# Side-chain substitutions in a minibinder for ribosomal protein eL30

The target was the archaeal large ribosomal subunit protein eL30: MAVDISKEIRRAVDSGKTVFGLKQSSKSVLTGSGKLLIVAGNTPAKIREKAIGEAGVSSIPVYEFNGSGLELGSVCGKPFTVSLMVVEDEGKSKVVEAVTKKAVKAK

The starting design was a helical minibinder of 69 residues: GLDAHLTPRQRRITRRAVRRVERLLTEEKYEDALAVIQEMMREVPNLAKEIKDFADEMEDMLKIIIAAQ

Predicted complex (target, then binder):
């Protein structure tokens, strides 16, 4: 049965540890605390490129969320836009496993 | 606790600002989005911590983008 990554993201927020926003995400990735970077579809290109590059240096997988930052915020149960977030502890979720096993949509 | 300490009017202002910023981000109108965030912070100075953190992070992100233009 296919894993619903959005459902797993919410489970990570509810049962694990996540951070939101540019500064917190960058700190999490560069300090080695982060396990998964999630980027919303409408995140400005320069910000997306910087975040993905930092995740690459730290060998952290990236999930490019198929939706806007407002939609990602809603998935997380937040009343605000989430352009960037990092999962530091997946808790009861399988979000990291789901992203690393499922290839990013191929060209 | 995000909205527990806000009046109904302040909650409405905050929700509207978030939706406007989202639309302006999608339209790549970053200077306009920055203005909306700054106005929200002025009109609702007692934002709950999580919303204030969001506003601060969004403001910083937008300033970086605008400075790079």
């Amino acid at each position: 049965m296919a894993v619903d990554i959005s459902k797993e993201i919410r489970r990570a927020v509810d049962s694990g540890k996540t951070v939101f926003g540019l500064k917190q995400s960058s700190k999490s990735v560069l300090t080695g605390s982060g396990k998964l970077l999630i980027v919303a579809g409408n995140t400005p290109a320069k910000i997306r490129e910087k975040a993905i590059g930092e995740a690459g240096v730290s060998s952290i997988p990236v999930y490019e969320f198929n939706g806007s930052g407002l939609e990602l915020g809603s998935v997380c149960g937040k009343p605000f836009t989430v352009s960037l977030m990092v999962v530091e502890d997946e808790g009861k979720s399988k979000v990291v496993e789901a992203v690393t096993k499922k290839a990013v949509k191929a060209k | 606790g995000l909205d527990a300490h806000l009046t109904p009017r302040q909650r409405r202002i905050t929700r509207r600002a978030v939706r406007r910023v989202e639309r302006l981000l999608t339209e790549e109108k970053y200077e306009d989005a920055l203005a909306v965030i700054q106005e929200m912070m002025r009109e609702v100075p007692n934002l709950a911590k999580e919303i204030k953190d969001f506003a601060d992070e969004m403001e910083d992100m937008l300033k970086i983008i605008i400075a790079a233009q």

The target's site offered nonpolar surfaces at L22, P44 and I47 and at L70, P79 and F80, alongside polar N42, S68 and T81 and lysines including K78. The binder faced it mainly with its first and third helices. Nothing was tested at the bench: all structures and effects on binding were computed. Each candidate was made from, and compared with, the best design so far, called the reference.

## 1. Positions 18 and 30

V to A at position 18, with Y to F at position 30, was far inferior by the score. Both residues kept their target partners, F80 and P44 respectively, while binder E57 lost a hydrogen bond to the backbone of target Q24. These modest changes hardly explained the drop.

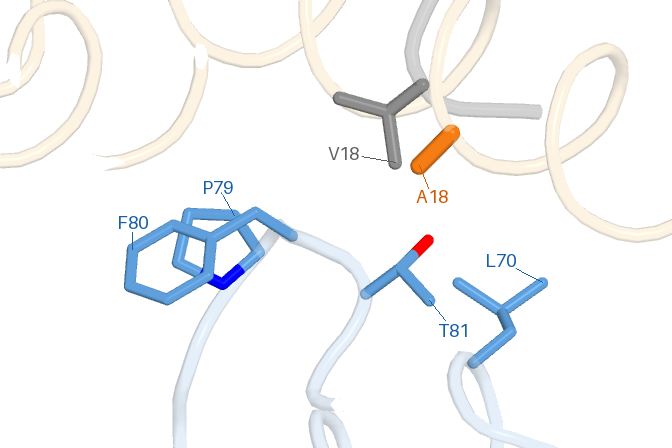
V to A at position 18 near target F80, with the old side chain gray, the new one orange and target residues blue. Here and below, any dashes link polar atoms that lie close in one sampled model; some don't hold up in repeat predictions, and the text doesn't count them.

## 2. Position 61

With M to F at position 61, predicted affinity fell sharply. The ring met the same target residues, L22, P44 and I47, and binder E57 again lost its bond to target Q24. Rigid phenylalanine may have fitted this patch less comfortably than flexible methionine.

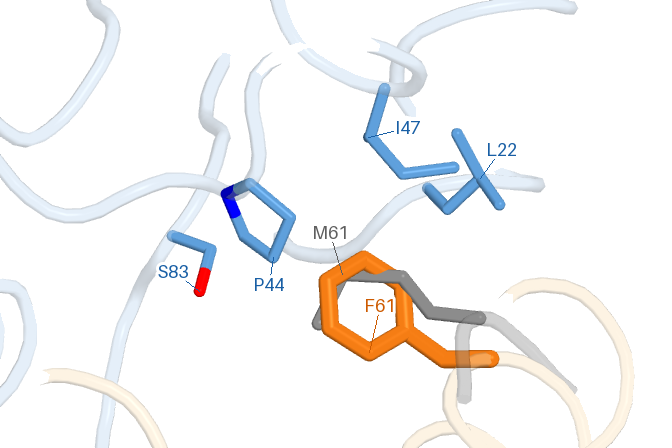
M to F at position 61, beside target L22, P44 and I47.

## 3. Positions 26 and 61

T to S at position 26 and M to K at position 61 were together predicted to be severely damaging. The binder could not be placed reliably. Bringing a charge to a nonpolar patch was a plausible cause, though the threonine's hydrogen bond to target N42 was also at stake.

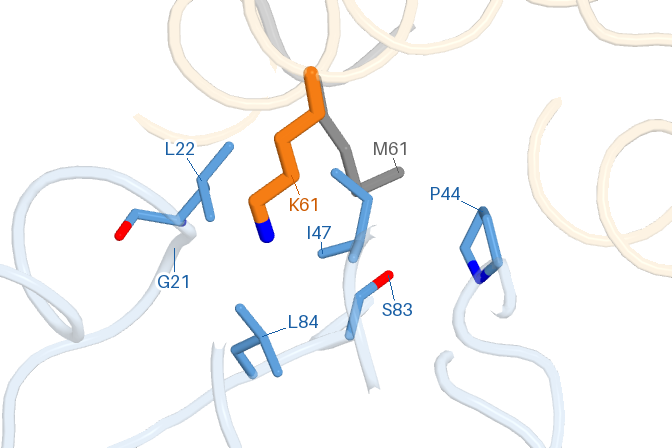
M to K at position 61, overlaid on the reference pose near target L22, P44 and I47.

## 4. Position 58

M to V at position 58 came out behind in the prediction. Methionine had reached from the third helix to target T81, whereas valine, probably too short, found no lasting partner. New contacts formed elsewhere, but binder T26 and Y30 let go of target N42 and P44.

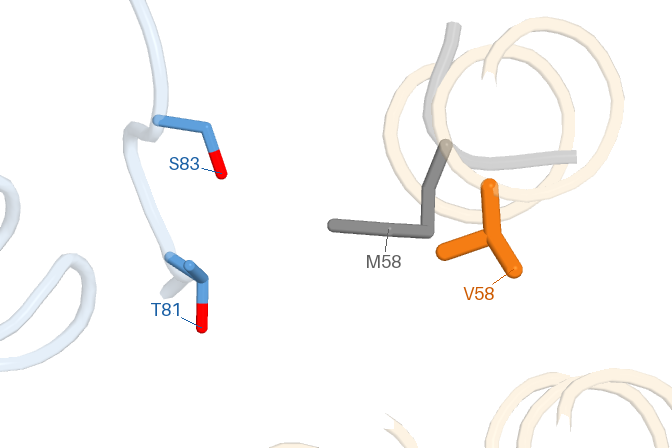
M to V at position 58, with target T81 and S83.

## 5. Positions 22 and 50

The candidate with E to K at position 22 and E to P at position 50 was expected to be a much weaker binder. Its placement was uncertain. Binder E22 had hydrogen-bonded to target N42, S68 and the L70 backbone, while E50 had formed a salt bridge with target K78. Losing either acid could have mattered, as could putting proline in a helix.

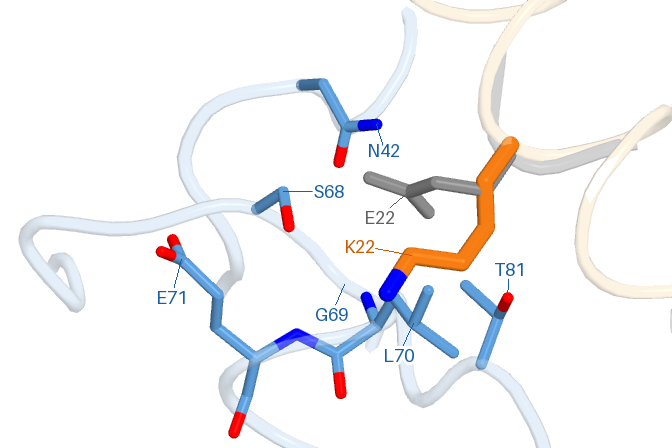
E to K at position 22, superimposed on the reference pose by target N42, S68 and L70.

## 6. Positions 19 and 22

R to A at position 19 plus E to V at position 22 finished far behind in the prediction, without a dependable binding orientation. The arginine had only grazed target L70, so suspicion fell on valine, whose side chain cannot hydrogen-bond, although neither substitution was tried alone.

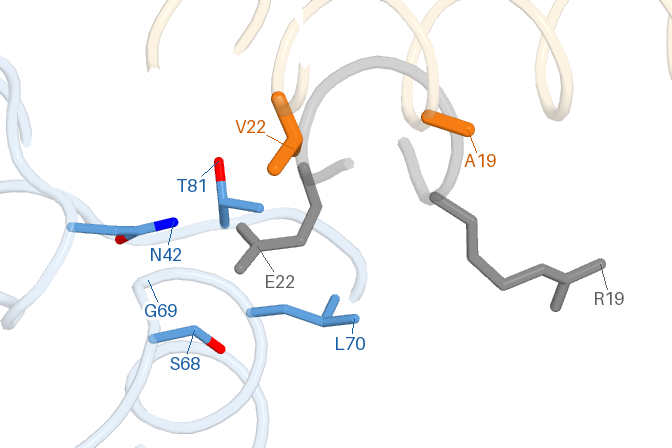
R to A at position 19 and E to V at position 22, near target N42, S68 and L70.

## 7. Positions 58 and 61

After M to Q at position 58 and M to G at position 61, predicted affinity fell steeply. No trustworthy arrangement of the complex emerged. The methionines had covered target T81, L22, P44 and I47, and glycine may have both left a gap and loosened the helix.

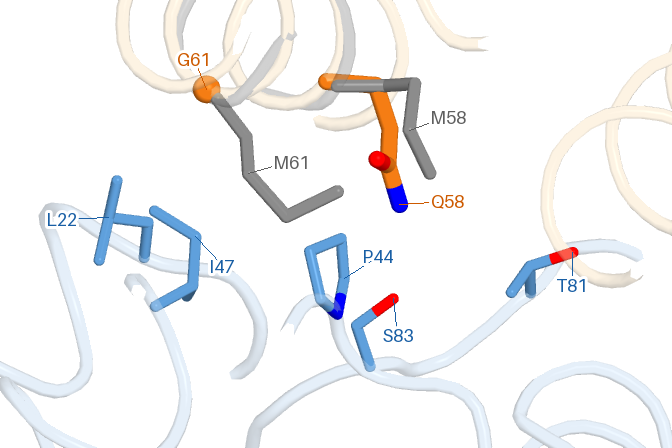
M to Q at position 58 and M to G at position 61, laid over the reference pose near target T81 and I47.

## 8. Position 22

E to D at position 22 was superior by the score and became the reference. Aspartate kept the hydrogen bonds to target N42, S68 and the L70 backbone, added a bond to the target's G69 backbone, and engaged N42 through its own backbone. Binder R19 also settled against target L70, though E57 lost its bond to target Q24. The shorter acid seemingly drew the first helix closer.

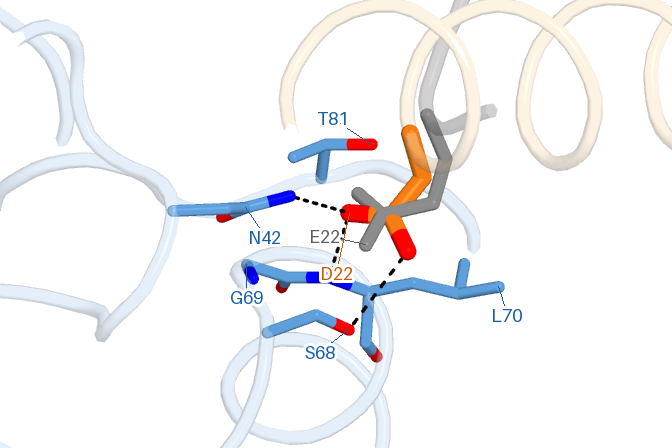
E to D at position 22, among target N42, S68, G69 and L70.

## 9. Positions 54 and 65

F to N at position 54 with I to V at position 65 was predicted to be advantageous, and both were carried forward. Asparagine still lay against target F80 and gained a hydrogen bond to the T81 backbone, while valine retained target P44 and I47. The new bond offered a likely explanation, but the two effects were not separated.

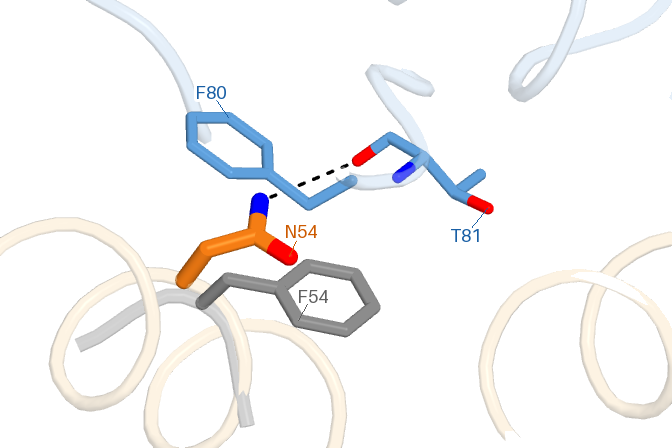
F to N at position 54, beside target F80 and T81.

## 10. Positions 18 and 22

V to W at position 18 and D to R at position 22 left predicted affinity about level, so the reference stood. Arginine gave up aspartate's side-chain hydrogen bonds, while tryptophan spread beyond target F80 to L70 and T81. Broader packing may have offset the polar losses.

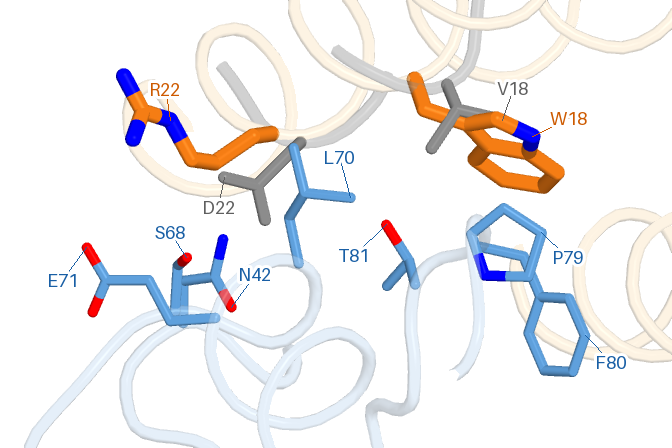
V to W at position 18 and D to R at position 22, with target S68, L70 and F80.

## 11. Positions 22 and 68

Combining D to K at position 22 with A to M at position 68 proved greatly inferior by the score. Lysine made none of aspartate's hydrogen bonds, and binder V18 slid from target F80 to L70. Methionine merely kept alanine's contact with target K46, apparently offering no compensation.

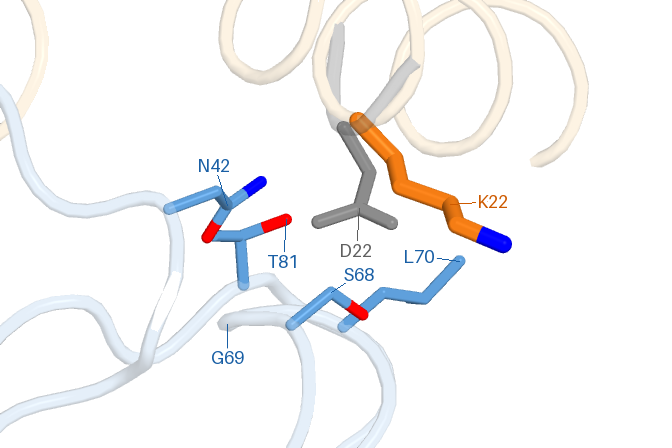
D to K at position 22, near target N42, S68 and L70.

## 12. Positions 26 and 36

T to E at position 26 and V to A at position 36 were predicted to be tolerated, changing little, and were not kept. Glutamate touched target N42 without threonine's hydrogen bond, suggesting that bond was dispensable. Position 36, in the second helix, had no consistent target contact either way.

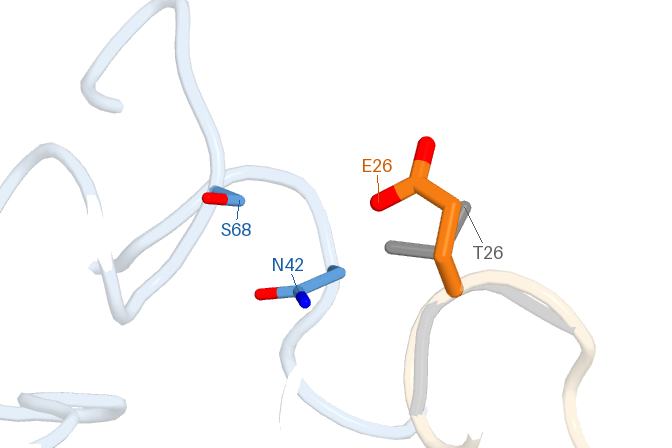
T to E at position 26, with target N42 and S68.

## 13. Positions 30 and 58

Y to L at position 30 alongside M to G at position 58 was predicted to be highly damaging. Leucine still met target P44, but glycine lost T81 and only brushed F20 and F80. The binder shifted and its salt bridge to target K78 broke, perhaps for want of methionine's support.

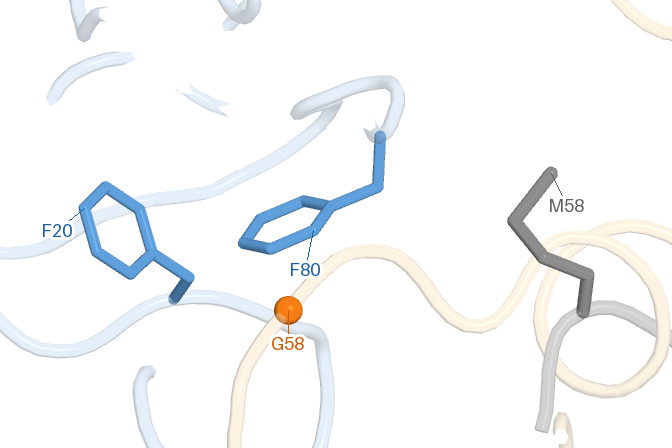
M to G at position 58 near target F20 and F80, with the old binder overlaid on the new pose.

## 14. Positions 25 and 50

L to V at position 25 and E to I at position 50 were expected to give a weaker binder. Valine rested against target N42 and P44, but isoleucine could not form the salt bridge to target K78, and binder V18 left target F80. Those losses probably outweighed the gain.

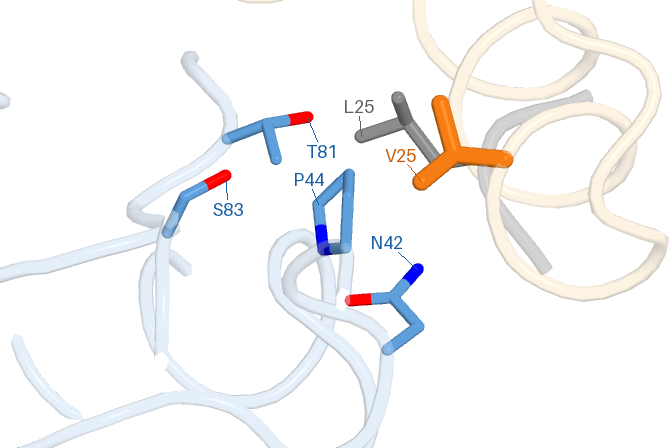
L to V at position 25, beside target N42 and P44.

## 15. Position 61

M to Q at position 61 roughly tied in the prediction, and methionine stayed. Glutamine kept target I47 but not L22 or P44, while binder I64 joined it against I47. A flexible, neutral side chain of similar length appeared sufficient.

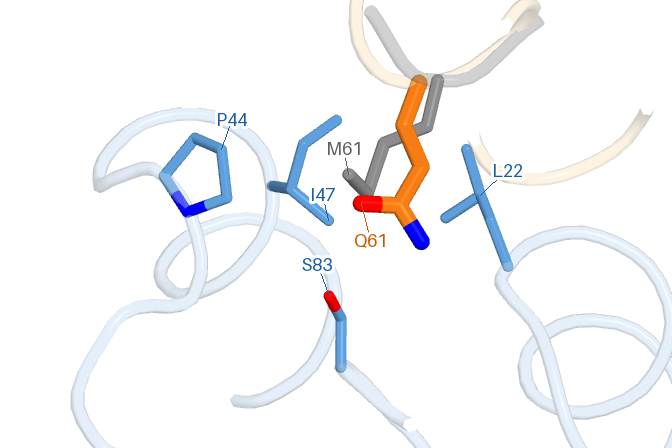
M to Q at position 61, facing target L22, P44 and I47.

## 16. Positions 3 and 57

With D to L at position 3 and E to D at position 57, predicted affinity rose, and both were kept. Leucine gave a previously unengaged loop position a contact with target P79. Aspartate held the hydrogen bond to the target's L22 backbone and added K23's, while binder I51 reached target F80. Either substitution could have supplied the benefit.

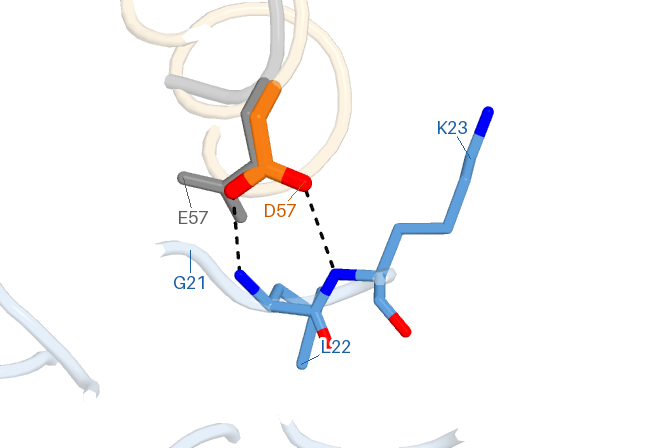
E to D at position 57, beside target G21, L22 and K23.

## The resulting design

Candidate 16 was best overall and far superior to the start by the score. It carried L3, D22, N54, D57 and V65: GLLAHLTPRQRRITRRAVRRVDRLLTEEKYEDALAVIQEMMREVPNLAKEIKDNADDMEDMLKIVIAAQ

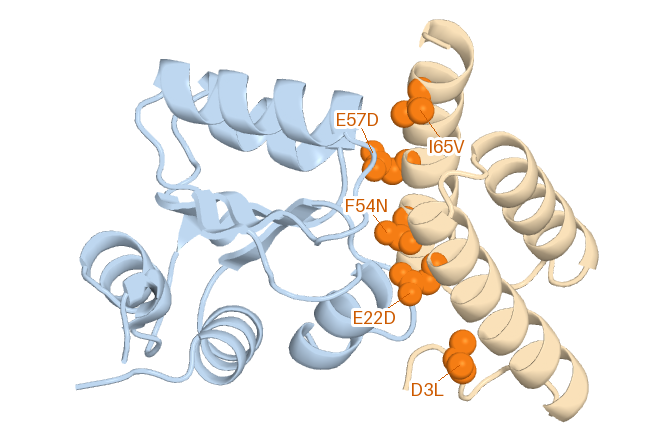
The final complex, with the target pale blue, the binder pale orange and side chains differing from the start as orange spheres.

## What eL30 wants from a binder

The predictions favored short polar side chains that bonded to the target's backbone. Aspartate at binder position 22, facing target G69 and L70, was the clearest case, while N54 and D57 fitted the pattern but each arrived with another substitution.

Around these, the favored binder set nonpolar L3, V18 and I51 against target P79 and F80, and Y30, M61 and V65 around target P44. It kept a long methionine at position 58 and an acid at position 50 for target K78. Position 61 did best with a flexible, neutral chain, either methionine or glutamine.

The predictions argued against phenylalanine at position 61 and against shortening position 58. On the less direct evidence of paired substitutions, they also disfavored lysine or glycine at 61 and removing the acid at 50 or 22, although arginine at 22 broke even alongside tryptophan at 18.